Engineer: The target is an enoyl-CoA hydratase from Bacteroidota, possibly a single domain of it: MLFNRIAQARKPYIAAINGFALGGGLELAMACHVRLASSSARMGLPEASLGVIPGYGGTQRLVQLVGKGRALEMMFSASMIDAAKAEAWGLVNAVHEPDQLLEAAEAMARQFIKASGDAQAAIIRTVNAATEGGSGFATEIEEFGTRFATAEFTEGTTAFLEKRKPSF

The starting design is a 72-residue minibinder: GSDEALERLAAILKGDDDEVVVIEIPMTPAPDDDDDDPDDPVGKRWILNLEIKLFDPDGNVTTHDISIEQLV

Backbone model:
Amino acid sequence: MLFNRIAQARKPYIAAINGFALGGGLELAMACHVRLASSSARMGLPEASLGVIPGYGGTQRLVQLVGKGRALEMMFSASMIDAAKAEAWGLVNAVHEPDQLLEAAEAMARQFIKASGDAQAAIIRTVNAATEGGSGFATEIEEFGTRFATAEFTEGTTAFLEKRKPSF
Amino acid sequence: GSDEALERLAAILKGDDDEVVVIEIPMTPAPDDDDDDPDDPVGKRWILNLEIKLFDPDGNVTTHDISIEQLV
């Protein structure tokens, strides 16, 4: 419920995994749109060792991020993977030294702020349609077409022609 | 309990003033769960110590801290 609200939010969520992210902690990180990890991070979904399954989207989002085989290996073994493997498998976007991780996440956040928030919301809805069993390409066409009538599209293109930064 | 922490998290995330959210996710073993092997996380209580940074359109940051206990 709450984690789906993060995944479906109208604004970007960046997870900074600064240590262990296990069970619900990793599920929260996967509900975010982007994940960065410290080089010391350890990640896993060990719920099977307790006789349960990941209950906050882990069985779905882990597959989407690393593929079925790697996701099942993690969930069946209940074991952790390190940051290097998480990056190689696509679970995290990048790895940073522990003392640089938060600075990197904040820099990314400040970069995202510069773009159109309404366009980012549309991108989130469109991308989620690809992973939720819908007609993702039809959603993309619809969301793309809707952008041309928005005030943010007008400001973005006007600012470009005037050689200034847009104000969204 | 954990329900109260999740309600607080939901309330923090409802805000309309922010454009980007950064969530720092460190987990530590619960203090009274003294374990000799930190590389074996299973069957232990862990504390999810979230630091949540809300970035507004001007890049100003509001920070919240929430602790949530979970069994791993």

How does it sit?

Analyst: All structures and binding outcomes here are computed, not measured. The binder's first strand runs alongside a target strand, with Val21, Ile23 and Ile25 making backbone hydrogen bonds to the target's Pro12, Ile14, Ala16 and Asn18. On one side, binder Leu9 and Leu13 meet the target's N-terminal helix. On the other, binder Val20, Val22 and Phe55 lie against the helix bearing target Ala109 and Ile113.

Engineer: Binder Met27 pairs its backbone with target Phe20 and rests against Phe20, Ala21 and Leu22. Which direction does predicted affinity move with Met27Asn?

Analyst: Nowhere; it stays about level. Asn27 bonds its backbone to target Asn18 and touches Gly19, while binder Ile25, Val42 and Gln70 each lose a contact. The new pairing may offset the losses. The starting design remains the baseline.

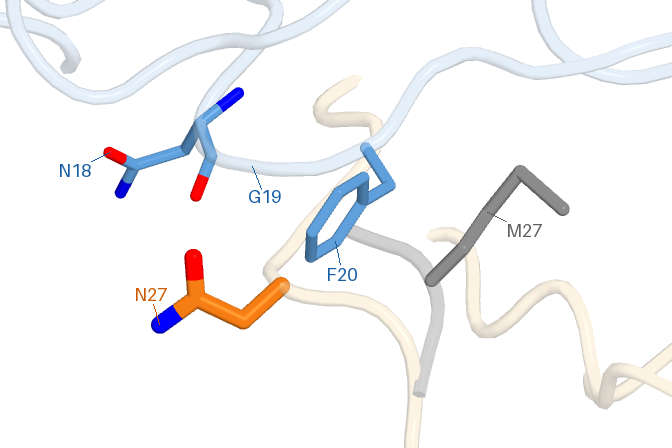
Met27Asn near target Asn18, Gly19 and Phe20, with the old binder laid onto the new pose, the old side chain gray, the new one orange and target residues blue. Only one of the repeated predictions is pictured each time, with dashes for its possible hydrogen bonds; a bond that most other predictions lack is treated as absent in the text.

Engineer: Binder Lys53 forms a salt bridge with target Glu106. What's the predicted effect of Lys53Arg on binding?

Analyst: Neutral. Arg53 keeps the bridge and reaches target Leu102, and binder Val42 picks up target Pro46. Either positive side chain seems to serve Glu106, and lysine stays.

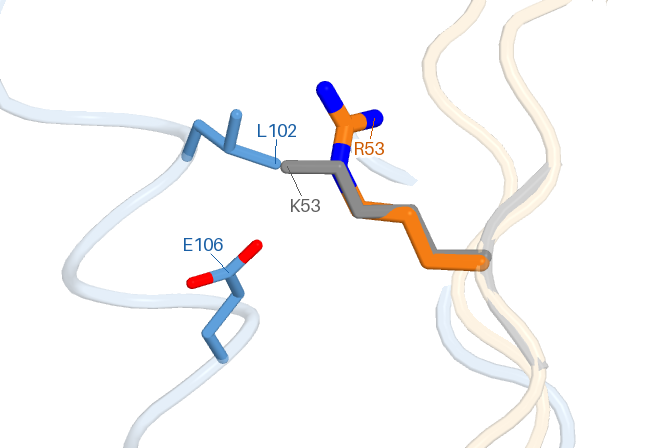
Lys53Arg with target Leu102 and Glu106.

Engineer: Pro57, in a binder loop, only grazes target Ile113. Tell me whether Pro57Asp leaves predicted binding better or worse than the baseline.

Analyst: Neither; it looks about equal. Asp57 is just as peripheral, so its charge probably faces solvent. Binder Gln70 loses its hydrogen bond to the backbone of target Gly24 at no evident cost. The baseline is unchanged.

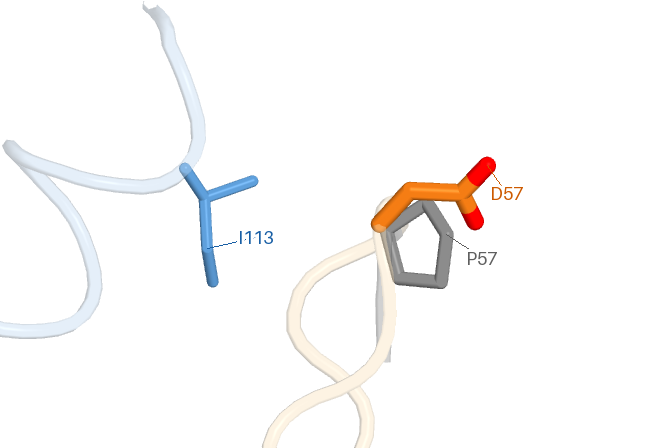
Pro57Asp beside target Ile113.

Engineer: Binder Asp18 lies against target Lys11 and makes a salt bridge with it. Does Asp18Pro make this a weaker binder in the prediction?

Analyst: No, it is essentially unchanged. Pro18 hardly reaches Lys11, and binder Gly15 and Val21 lose their contacts with it. However, binder Glu19 takes over the salt bridge and Val20 gains target Ile14, which may compensate. Asp18 stays.

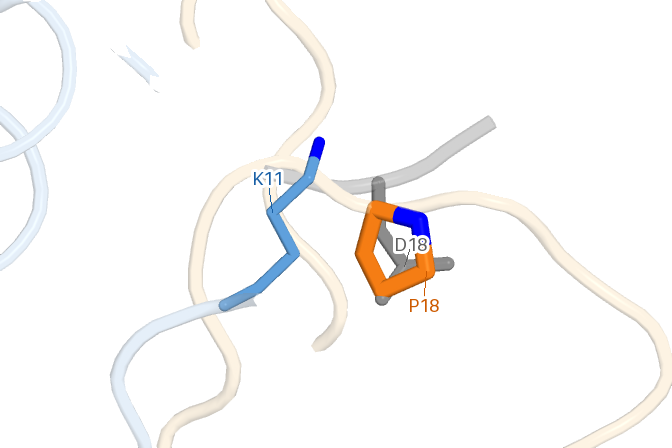
Asp18Pro beside target Lys11.

Engineer: Leu9, in the binder's helix, touches target Leu2. Which way does computed affinity go with Leu9Phe?

Analyst: It stays put. The ring reaches target Leu28 as well as Leu2, and binder Leu13 gains Leu2. Meanwhile binder Lys14 comes close to the like-charged target Arg5, and the Gln70 bond to Gly24 disappears. These effects may cancel, and the change is dropped.

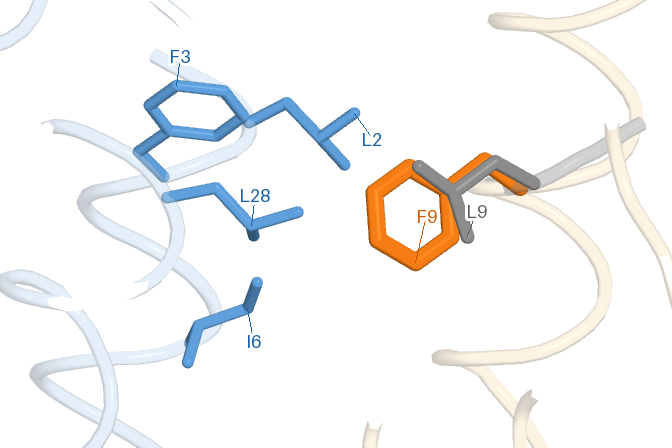
Leu9Phe among target Leu2, Phe3, Ile6 and Leu28.

Engineer: Glu19, on the binder's first strand, has only glancing contact with target Lys11, Pro12, Ile113 and Gly117. What is Glu19Arg predicted to do for binding?

Analyst: Positive. Arg19 hydrogen-bonds to the backbone of target Phe112 and Ala115 and to Gln120, and lies against Ile113. This is where a target helix ends, and such ends expose carbonyl oxygens. Arginine can donate hydrogen bonds to them while glutamate cannot, which likely explains the gain. This variant becomes the baseline.

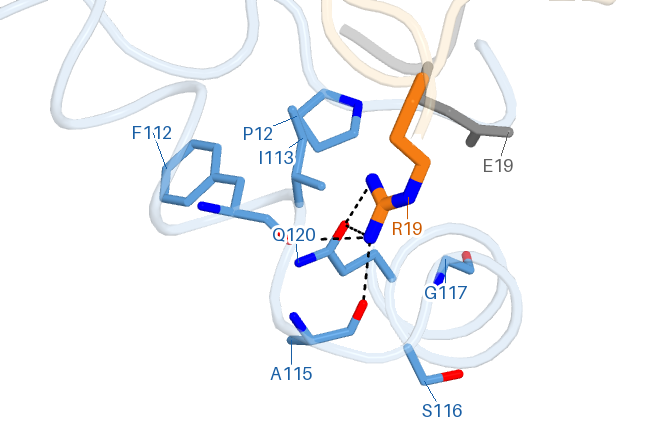
Glu19Arg with target Pro12, Phe112, Ile113, Ala115, Ser116, Gly117 and Gln120.

Engineer: Binder Asp39 sits in a loop and brushes target Met80. Is modelled binding better or worse with Asp39Glu?

Analyst: Neither. Glu39 skims target Arg42 and Met80 without forming a salt bridge. The extra length apparently isn't enough to secure a partner, so the baseline keeps Asp39.

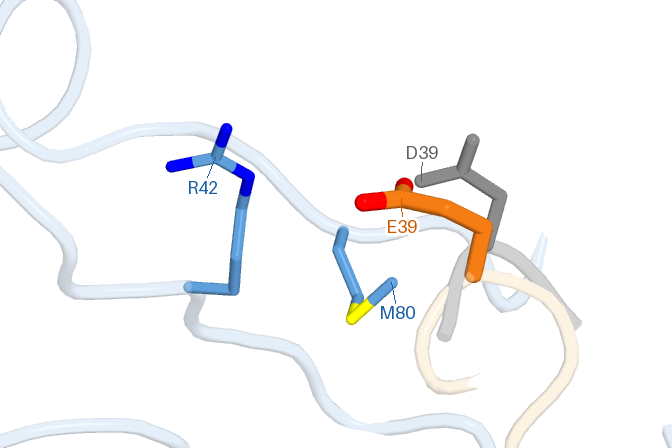
Asp39Glu near target Arg42 and Met80.

Engineer: Pro26, in the binder's first strand, makes faint contact with target Asn18 and Phe20. Is Pro26Glu expected to weaken binding?

Analyst: No, it is predicted to strengthen it. Glu26 settles against Asn18. Target Leu102 trades its contact with binder Glu24 for one with Lys53, and binder Gln70 loses its bond to the backbone of target Leu22. These shifts don't clearly explain the gain. Proline lacks a backbone NH and fits strands poorly, so removing it may matter as much as adding glutamate. The baseline now carries Glu19Arg/Pro26Glu.

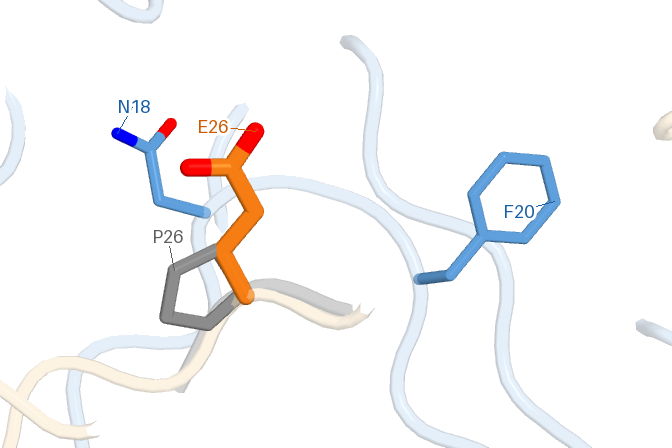
Pro26Glu beside target Asn18 and Phe20.

Engineer: Val61, on the binder's third strand, is just within reach of target Arg110. Where does predicted affinity move with Val61Ala?

Analyst: Nowhere to speak of. Ala61 has no lasting target contact, binder Asp18 lies less closely against target Lys11, and Phe55 slips off target Ile113. Valine probably contributes little here, but trimming it gains nothing, so it stays.

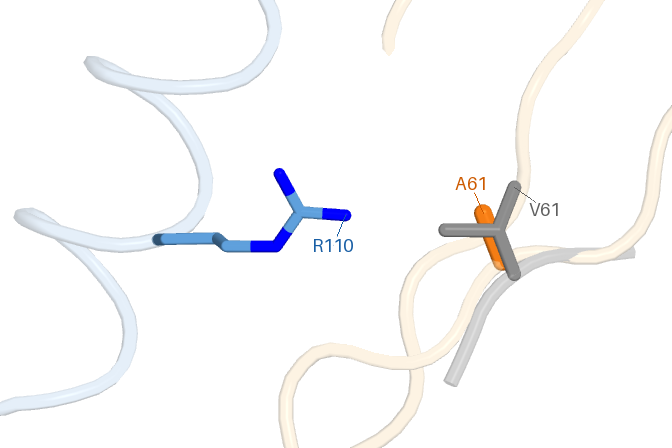
Val61Ala near target Arg110.

Engineer: In this baseline, binder Lys53 touches target Leu102 as well as bridging to Glu106. What's the computed effect of Lys53Arg now?

Analyst: Neutral again. Arg53 reproduces the lysine's contacts, salt bridge included, so the two look interchangeable in either background. Lysine is retained.

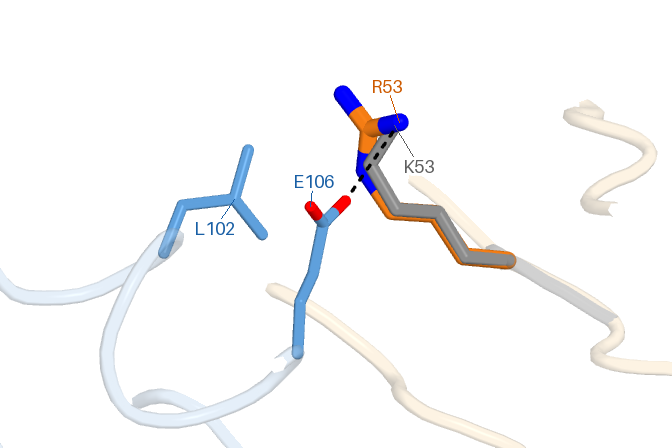
Lys53Arg alongside target Leu102 and Glu106.

Engineer: Binder Val22 nestles against target Ile14 and Ala105. Tell me whether Val22Ile leaves predicted binding better or worse.

Analyst: Neither; it is about the same. Ile22 also reaches target Glu106 and Ala109, while binder Ile23 gains target Leu28 and Glu24 gains Ala16. There is room for another methyl group, but valine may already bury the surface that matters. Val22 stays.

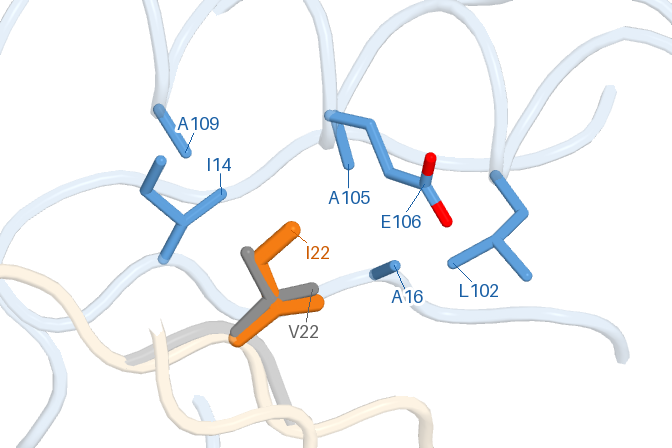
Val22Ile among target Ile14, Ala16, Leu102, Ala105, Glu106 and Ala109.

Engineer: Val42, in a binder loop, leans on target Ser49 and Leu50. Does Val42Ala make a weaker binder in the model?

Analyst: No, binding holds steady. Ala42 only brushes target Pro46 and Ser49, which suggests that the valine's packing adds little. The change isn't carried forward.

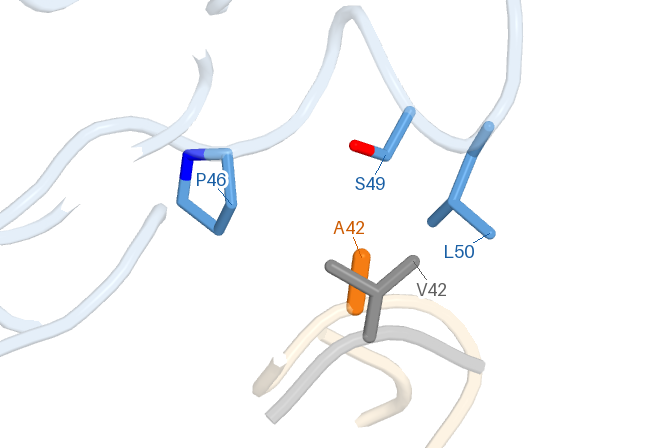
Val42Ala near target Pro46, Ser49 and Leu50.

Engineer: Binder Asp18 still has its salt bridge to target Lys11. Which direction does expected affinity take with Asp18Ala?

Analyst: It stays level. Ala18 touches Lys11 and hydrogen-bonds to it through the backbone, while binder Val21 loses that contact. With arginine at 19, no neighboring glutamate can take over this time. Together with the proline variant, this suggests that the Asp18 bridge is dispensable. The baseline stands.

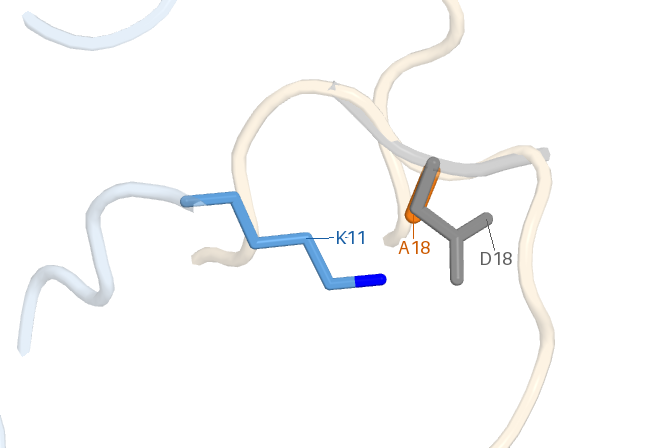
Asp18Ala beside target Lys11.

Engineer: Binder Met27 still pairs with target Phe20 and covers Ala21 and Leu22. What's the predicted effect of Met27Asn on the current baseline?

Analyst: Neutral. This time Asn27 preserves the Phe20 pairing, touches Phe20 and Leu22, and hydrogen-bonds to the Leu22 backbone. Binder Gln70 regains its own bond there, and Ile25 meets target Gly25. In both backgrounds the backbone at 27 finds a partner, which may matter more than the side chain. Methionine stays.

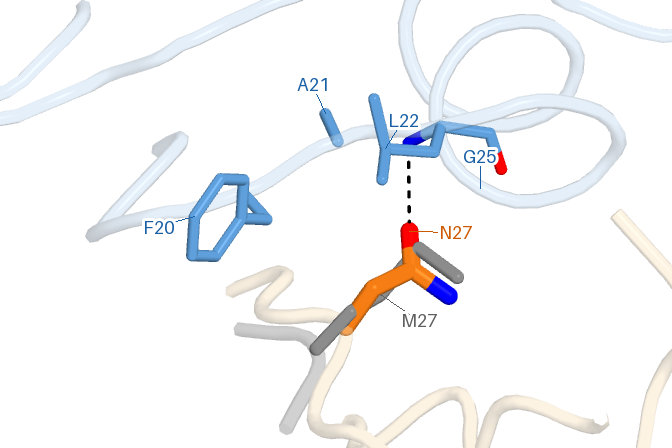
Met27Asn with target Phe20, Ala21, Leu22 and Gly25.

Engineer: Leu48, on the binder's second strand, rests on target Gly25. Does Leu48Ala leave computed binding better or worse?

Analyst: Neither; it looks about equal. Ala48 no longer holds any contact, but binder Ala10, Ile23 and Glu24 gain target Leu2, Leu28 and Ala16, respectively. A small resettling may make up for the loss. Leu48 is kept.

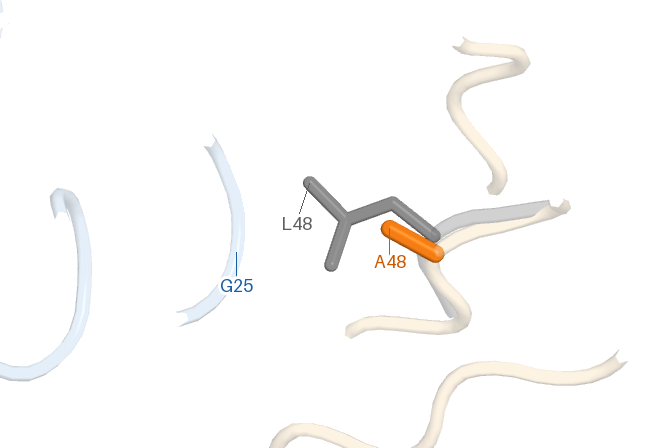
Leu48Ala near target Gly25.

Engineer: Binder Glu24 lies against target Asn18 and hydrogen-bonds to it. Is Glu24Tyr predicted to make a weaker binder?

Analyst: No, binding is about unchanged. Tyr24 keeps the hydrogen bond and extends to target Leu101 and Leu102. Binder Glu26 gains a bond to Asn18, and Ile23 reaches target Leu28. The contacts don't explain why these additions bring no benefit. Glu24 stays.

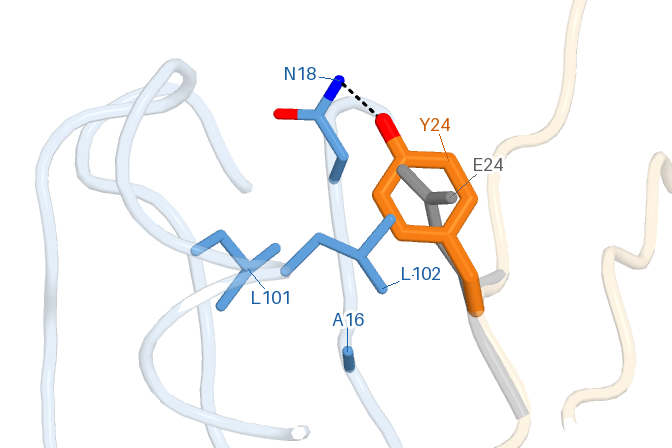
Glu24Tyr among target Ala16, Asn18, Leu101 and Leu102.

Engineer: Which design comes out best overall?

Analyst: The one carrying Glu19Arg/Pro26Glu. It is predicted to bind better than the start, and its modelled interface is confident. Its sequence is: GSDEALERLAAILKGDDDRVVVIEIEMTPAPDDDDDDPDDPVGKRWILNLEIKLFDPDGNVTTHDISIEQLV

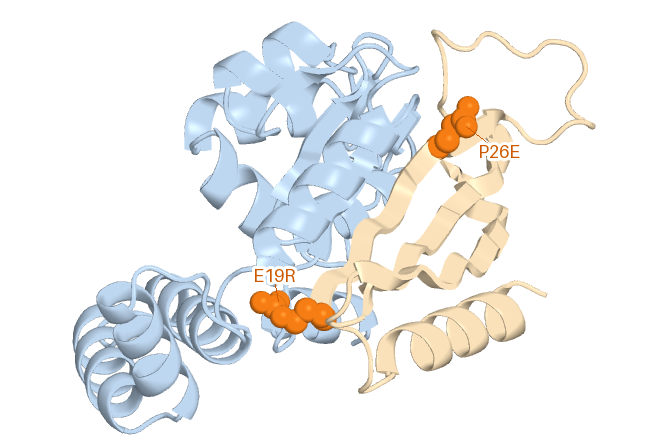
The whole final complex, with the target pale blue, the binder pale orange and the changed side chains, Arg19 and Glu26, as orange spheres.

Engineer: So what does this target want from a binder?

Analyst: The predictions favor a strand that pairs along target Pro12 to Phe20, using the backbones of binder residues 21, 23, 25 and 27. Hydrophobic side chains flank it: binder Val20, Val22 and Phe55 against the Ala105 to Ile113 helix, Ile23 on Tyr13, Ile25 and Leu50 on Leu28, and Trp46 on Phe20 and Leu22. Most of these go unvaried, so their importance is inferred from the structure.

The predicted gains come at the ends of that strand. Position 19 favors arginine, a long hydrogen-bond donor that reaches the target backbone at Phe112 and Ala115. Position 26 favors glutamate over proline, beside target Asn18. Lysine or arginine at 53 suits target Glu106, and position 27 accepts methionine or asparagine.

The predictions argue against an acid at 19 and a proline at 26. They also give no reason to add bulk at 9, 22 or 24, or to expect much from the changes tried at 18, 39, 42, 48, 57 and 61. On this surface, extra contacts alone don't reliably raise predicted affinity.